The starting design is a nanobody whose CDR2 and CDR3 sit along a strand of its target, cobalt-precorrin 5A hydrolase from Phyllobacteriaceae (possibly one domain of the enzyme).

Target: MIVAGIGSRKGVSREQVLGAINTALGVHDLDIARLDALATGKLKQHEDAIFQAGRQLRRAIIIVGDAELAEAGKRARTHSELSLEATGAPSLSEAAALAAAGPGSRLLGPRIVREAVTCAIAISGDKA

Starting nanobody: QVQLQESGGGLVMTGGSLRLSCAVSGRIDDAMLMAWFRQAPGKEREFVSGMWWGSGITYSADSVKDRFTISRDKTKNTVYLQMNSLKPEDTAVYYCAAVANPYGRGDFNADEFDYWGQGTQVTVSS

Computed backbone of the complex, before any changes:
């Protein structure tokens, strides 16, 4: 399972979200066909652009709760003291991707940032 | 095509426990959302608990979050609902439901689910 974790500022467009996803996939030489789902945190459940992007891509959108974000955030590659104090996770996009890809998942790299959207790609573990 | 069959319902005293099972036939993708709904007489189906098959991320209605636990066993293709501290208001027909690749915001409305079991009766007596 390959998951794109999404973080953003308020009021981003669907095109900004899609652009960040495409950039993140391109960094890892992945085709969009390899992407199984999007993920984001509960605090972003009202950000329309994320759900519009998932609908256009025909991909499930996994909403990750605060406890799962905090736990998965321990495995994040990007560390921000401000993000950690505000959310309990050093990177929302990395933590959401890791949690939604399941136990034993790993990031393919640190998040990318494009036009106020962050995106990280995680892959599920083998038998985990 | 996915087929769902519930089992484990029955009569139990207030404060008791039951474990419901939902046997899943067919292929289950990691992006499938599994859920339990219930329907009491004269009421609409209401969401109880849900779980992403792949990630194991769970959701529960506030009325049950401290008493009911959803889980799954991937080797048995089975979803479970562990129901503890049962109350008379938990009396209902319990349904297993599923949907592939849901695009919604997680409203957990029954209309968003494509596959349904036949239901199993749970009766909680005083």
């Amino acid at each position: 399972m390959i998951v794109a974790g999404i973080g953003s500022r308020k009021g981003v467009s669907r095109e900004q979200v899609l652009g960040a996803i495409n950039t993140a996939l391109g960094v890892h030489d992945l085709d969009i066909a390899r992407l199984d789902a999007l993920a984001t945190g509960k605090l972003k459940q009202h950000e329309d652009a994320i759900f519009q992007a998932g609908r256009q891509l025909r991909r499930a959108i996994i909403i990750v709760g605060d406890a799962e974000l905090a736990e998965a955030g321990k495995r994040a590659r990007t560390h921000s003291e401000l993000s950690l104090e505000a959310t309990g996770a050093p990177s929302l996009s990395e933590a959401a991707a890791l949690a939604a890809a399941g136990p034993g998942s790993r990031l393919l790299g640190p998040r990318i940032v494009r036009e106020a959207v962050t995106c990280a790609i995680a892959i599920s573990g083998d038998k985990a | 095509q996915v087929q769902l069959q519930e089992s484990g319902g029955g009569l139990v005293m207030t404060g008791g426990s039951l474990r419901l099972s939902c046997a899943v036939s067919g292929r289950i993708d990691d992006a499938m959302l599994m859920a339990w709904f219930r329907q009491a007489p004269g009421k609409e189906r209401e969401f109880v608990s849900g779980m992403w098959w792949g990630s194991g991320i769970t959701y529960s209605a506030d009325s049950v979050k401290d008493r009911f636990t959803i889980s799954r066993d991937k080797t048995k293709n089975t979803v479970y609902l562990q129901m503890n501290s049962l109350k008379p208001e938990d009396t209902a027909v319990y349904y297993c439901a599923a949907v592939a690749n849901p695009y919604g915001r997680g409203d957990f409305n029954a209309d968003e689910f494509d596959y349904w079991g036949q239901g199993t009766q749970v009766t909680v007596s005083s």

Numbering runs sequentially along each chain, with no antibody scheme. CDR2 lies against target residues Ala60 to Val64 and a helix end at Ala99 and Ala100. CDR3 meets the same strand and the stretch from Gln45 to Arg59, while Asp30 of CDR1 rests on the target's Met1. All structures and binding changes here are computed, not observed.

Were the binder to take on Tyr59→Phe in round one, the predicted result would be a large loss of binding. This CDR2 tyrosine hydrogen-bonds to the backbone of target Ile63, and with phenylalanine the nanobody has no reliable placement. Only the hydroxyl is removed, so that bond appears to be an anchor.

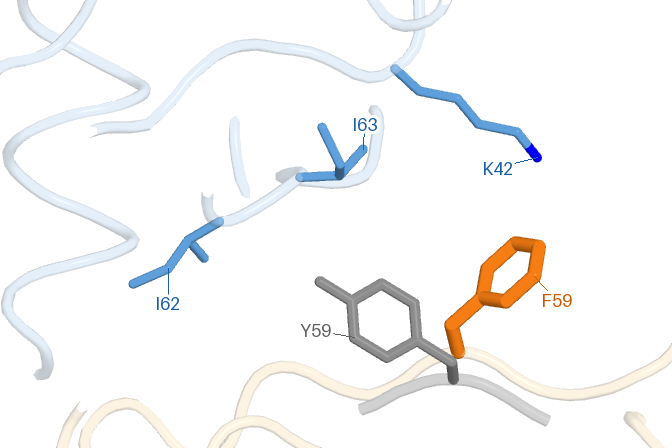
Tyr59→Phe beside target Lys42, Ile62 and Ile63, with the old side chain gray, the new one orange and target residues blue. Only one of the repeated predictions is pictured each time, with dashes for its possible hydrogen bonds; some don't hold up in repeat predictions, and the text doesn't count them.

Round two's Trp52→Glu variant is expected to show much weaker binding than the incumbent, still the starting design. The CDR2 indole covers target Ala60, Ile61 and Ile62, whereas the glutamate variant finds no convincing pose. A carboxylate is presumably a poor partner for this nonpolar patch.

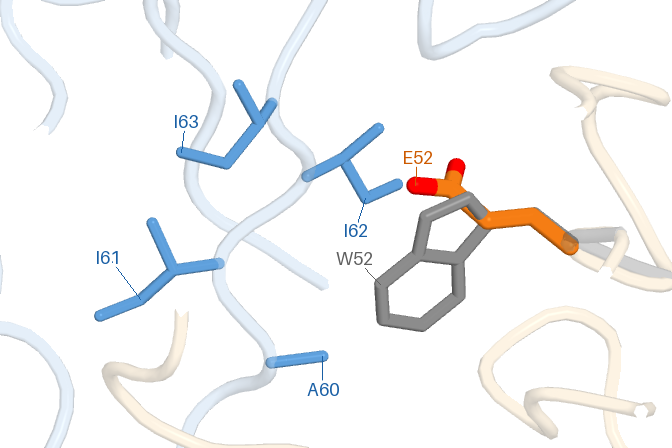
Trp52→Glu laid onto the earlier pose, with target Ala60 to Ile63.

In round three, the Ser55→Thr variant is predicted to bind far less strongly. Ser55 of CDR2 tucks against the target's Ala100, and with threonine the docking becomes uncertain. One extra methyl group seems to be more than this close fit allows.

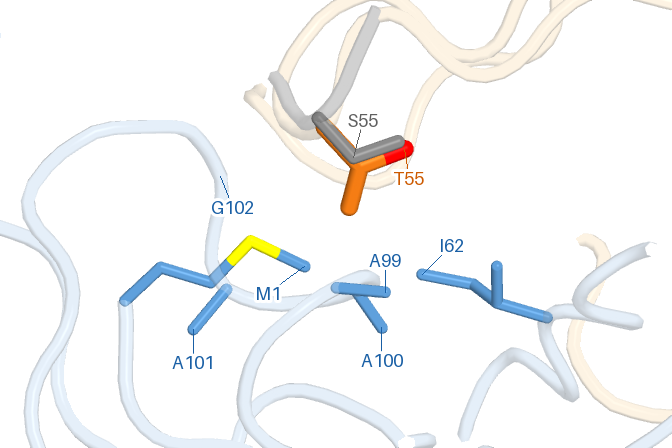
Ser55→Thr laid onto the earlier pose, near target Ile62 and Ala99 to Gly102.

Were the binder to take on Ser55→Arg, Tyr59→Phe and Tyr103→Ile together in round four, modelled binding would fall sharply. The original residues touch target Ala100, bond to Ile63 and lie along Arg55, Arg58 and Arg59, respectively, and no dependable complex forms without them. Tyr59→Phe is already damaging alone, so we learn little about the other two.

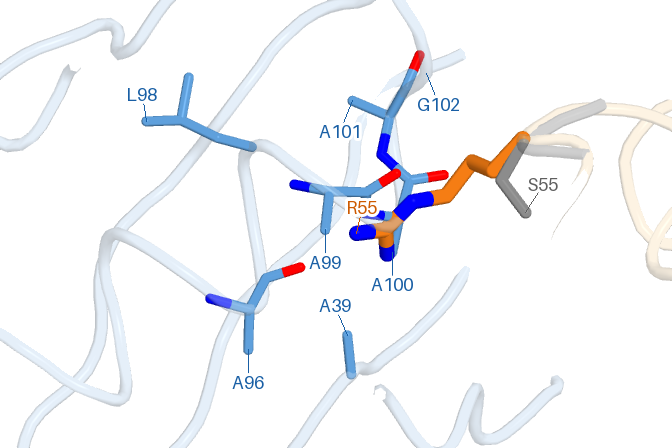
Ser55→Arg laid onto the earlier pose, near target Ala96 and Leu98 to Gly102.

The Arg105→Tyr variant of round five is expected to show far weaker binding than the incumbent. This CDR3 arginine forms a salt bridge with target Asp48, lies against Phe51 and hydrogen-bonds to the Gln45 backbone. Tyrosine might pack on a phenylalanine but cannot supply the charge, which may be why the variant has no settled pose.

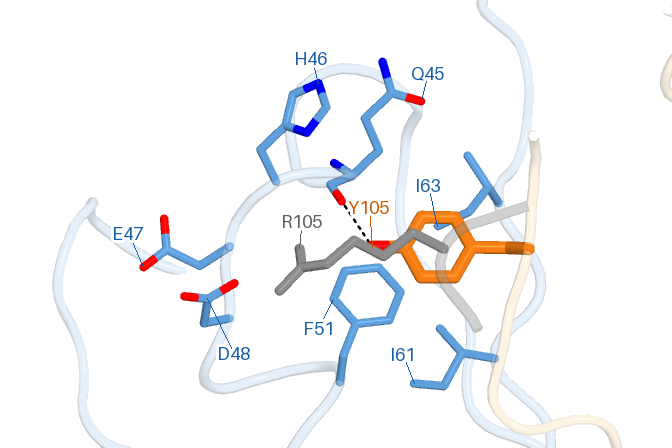
Arg105→Tyr with target Gln45, Asp48 and Phe51.

Round six's Gly104→Asp variant probably binds much less strongly, according to the prediction. Gly104 in CDR3 only grazes target Phe51, yet aspartate leaves the complex poorly defined. Glycine may matter for the space it leaves or the backbone angles it permits.

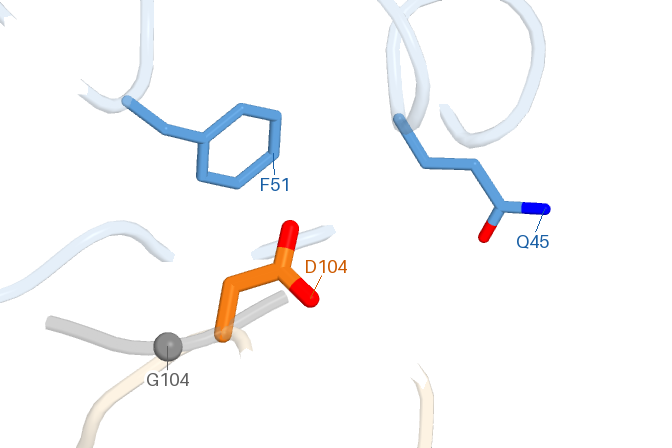
Gly104→Asp laid onto the earlier pose, with target Gln45 and Phe51.

Were the binder to take on Gly104→Glu in round seven, the computed result would again be a large loss of binding. The light touch on target Phe51 gives way to no trustworthy pose, so a longer reach does not rescue the acid. As both replacements are negative, we cannot separate charge from bulk or loop shape.

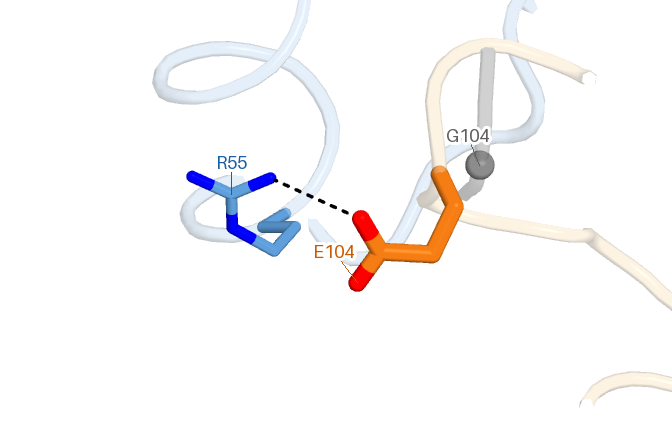
Gly104→Glu with target Arg55.

In round eight, the Ile57→Asp variant is expected to bind far more weakly than the incumbent. Ile57 of CDR2 nestles against Val64 on the target's strand and Ala99 on its helix, and the aspartate variant cannot be placed with confidence. Burying a charge between those hydrocarbon side chains would likely be costly.

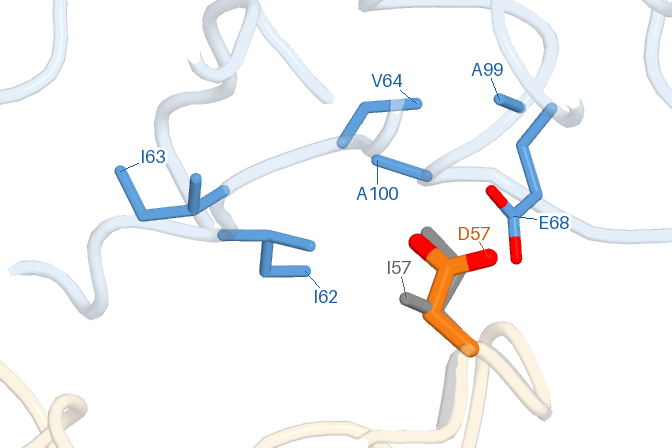
Ile57→Asp laid onto the earlier pose, with target Val64, Glu68 and Ala99.

Round nine's variant, combining Asp29→Ser, Ala100→Ser and Tyr103→Arg, is predicted to bind more strongly and becomes the incumbent. Binder positions 29 in CDR1 and 100 in CDR3 make no lasting target contact before or after. Arg103 keeps the tyrosine's packing on target Arg55, Arg58 and Arg59, extends it to Ile61, and adds hydrogen bonds to the Arg58 and Arg59 backbone. The binder's Asn101 also settles against target Ala60.

An arginine among arginines looks unpromising, but its aliphatic stem can pack while its guanidinium donates to backbone carbonyls. That is a plausible source of the gain, though the three substitutions are never tested separately.

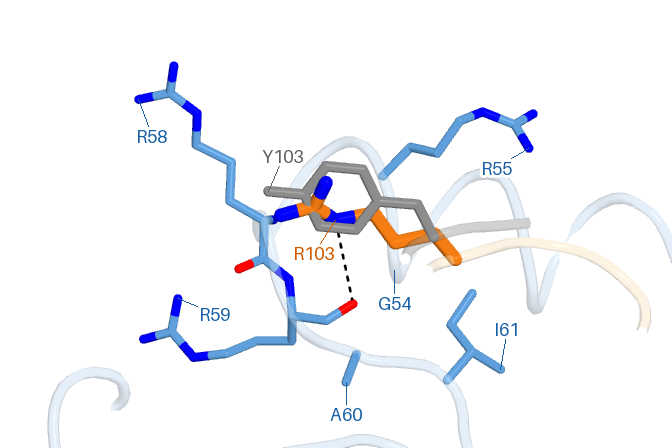
Tyr103→Arg with target Gly54, Arg55 and Arg58 to Ile61.

Were the binder to take on Trp52→Phe in round ten, predicted binding would drop, so the incumbent stays. The smaller ring keeps target Ile62 but lets go of Ala60 and Ile61. CDR3 suffers too: although Pro102 now touches target Ala60, Asn101 no longer does, and the backbone bond from Pro102 to Ile61 and the bond from Arg103 to Arg58 both disappear. The full indole seems to support the neighboring loop as well as cover the strand.

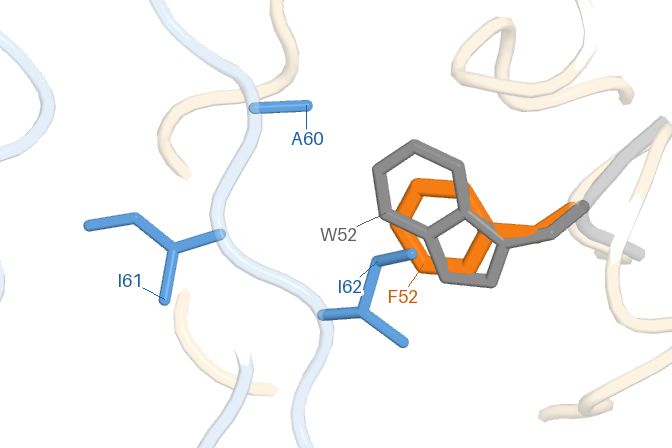
Trp52→Phe with target Ala60, Ile61 and Ile62.

Round eleven's Pro102→Phe variant is expected to show stronger binding than the incumbent, and replaces it. Either residue makes the same backbone-to-backbone hydrogen bond from CDR3 to target Ile61. The binder's Arg105 gains packing on target Gln45, while Asn101 leaves Ala60 and Arg103 loses hold of Arg58. These contacts do not explain the gain, though removing proline's constraint may let the loop sit more comfortably.

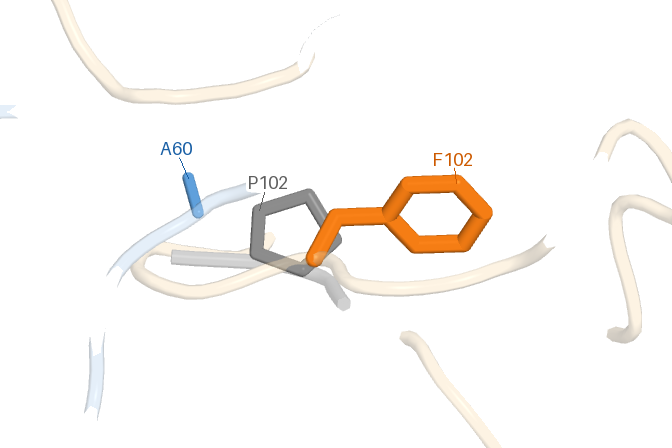
Pro102→Phe with target Ala60.

In round twelve, the variant with Trp52→Leu, Tyr59→Val and Gly104→Trp is computed to bind far less strongly. In the incumbent, Trp52 covers target Ala60 to Ile62, Tyr59 both bonds to and packs on Ile63, and Gly104 brushes Phe51 and Ile63. The variant has no credible pose. Each position has proved sensitive alone, so no single substitution can take the blame.

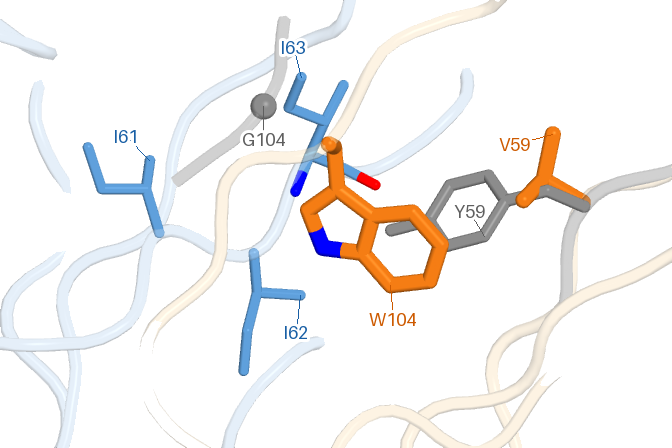
Gly104→Trp and Tyr59→Val laid onto the earlier pose, with target Ile61 to Ile63.

Were the binder to take on Ala31→Val, Tyr59→Asp and Arg103→Leu in round thirteen, the modelled result would be a severe loss of binding. Ala31 in CDR1 only skims target Met1, Asp36 and Ala60, Tyr59 holds Ile63, and Arg103 lies along Gly54, Arg55, Arg59 and Ile61. No clear docking survives. Aspartate probably cannot reach as tyrosine does, and leucine's side chain cannot bond to the target's Arg59 backbone, but their effects are confounded.

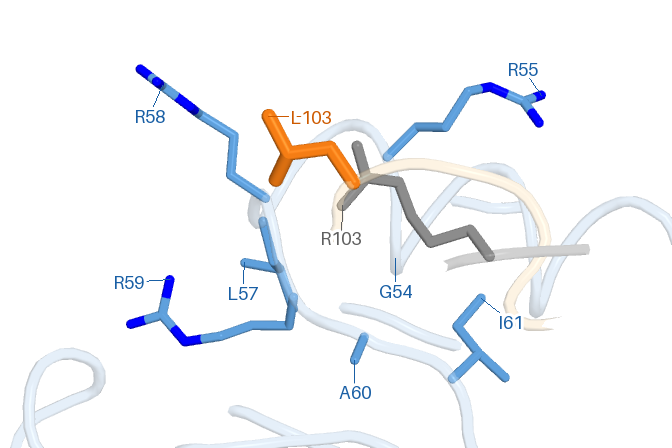
Arg103→Leu laid onto the earlier pose, with target Gly54, Arg55 and Leu57 to Ile61.

The Val99→Ser variant of round fourteen is expected to show stronger binding than the incumbent and is carried forward. Neither side chain at this CDR3 position makes a persistent target contact, so the interface offers no explanation. An indirect effect on the loop's shape is possible.

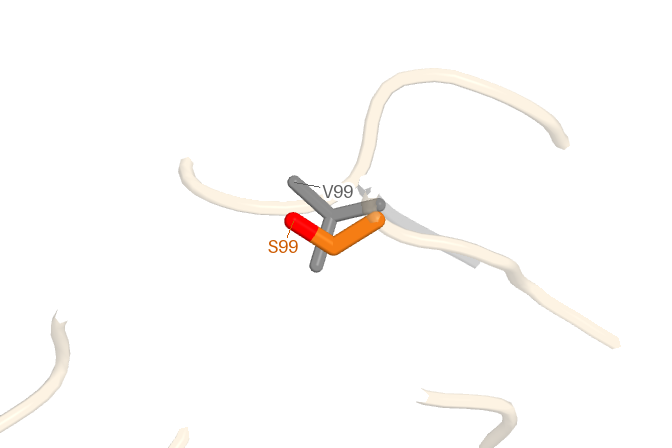
Val99→Ser, with no target residue close enough to be drawn.

In round fifteen, the Tyr59→Phe variant, now built on that incumbent, is predicted to bind much less strongly and is set aside. The hydrogen bond to target Ile63 vanishes and the nanobody adopts a different pose, with Phe59 against target Leu18. The accumulated substitutions apparently cannot make up for the missing hydroxyl.

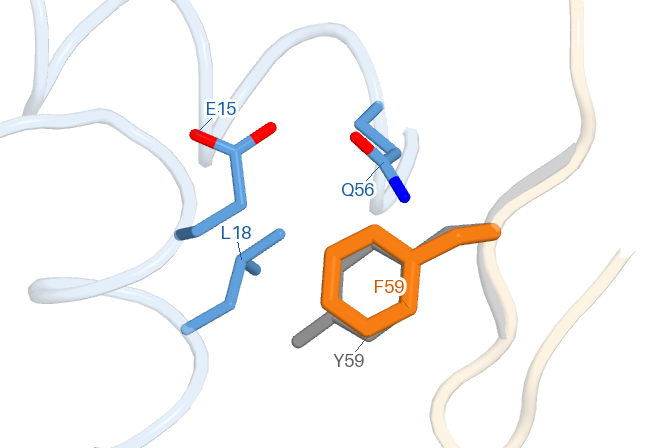
Tyr59→Phe, with the old binder laid onto the new pose, near target Glu15, Leu18 and Gln56.

The best design is therefore that of round fourteen, carrying Asp29→Ser, Val99→Ser, Ala100→Ser, Pro102→Phe and Tyr103→Arg. Its interface is modelled with confidence, and its predicted binding is far better than the start's.

Final nanobody: QVQLQESGGGLVMTGGSLRLSCAVSGRISDAMLMAWFRQAPGKEREFVSGMWWGSGITYSADSVKDRFTISRDKTKNTVYLQMNSLKPEDTAVYYCAASSNFRGRGDFNADEFDYWGQGTQVTVSS

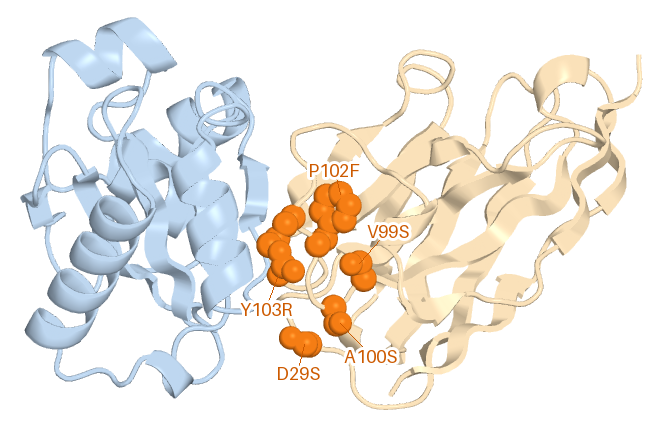
The whole final complex, target pale blue and binder pale orange, with side chains that differ from the start as orange spheres.

For this target, the predictions favor a binder that grips the strand by both backbone and side chains. In CDR2 that means tyrosine at 59 to bond to target Ile63, tryptophan at 52 to cover Ala60 to Ile62, a hydrophobic residue such as isoleucine at 57 against Val64 and Ala99, and a small serine at 55 beside the target's Ala100.

In CDR3 they favor phenylalanine over proline at 102, keeping the backbone bond to target Ile61, along with glycine at 104 and arginine at 105 to pair with Asp48, even though it sits near the target's Arg55. Serine is preferred to valine at 99. Arginine at 103, bonded to the target's Arg59 backbone, is favored only as a set with serines at 29 and 100. The changes to avoid are acids at binder positions 52, 57 and 104, extra bulk at 55, a smaller ring at 52, and loss of either the Tyr59 hydroxyl or the Arg105 charge.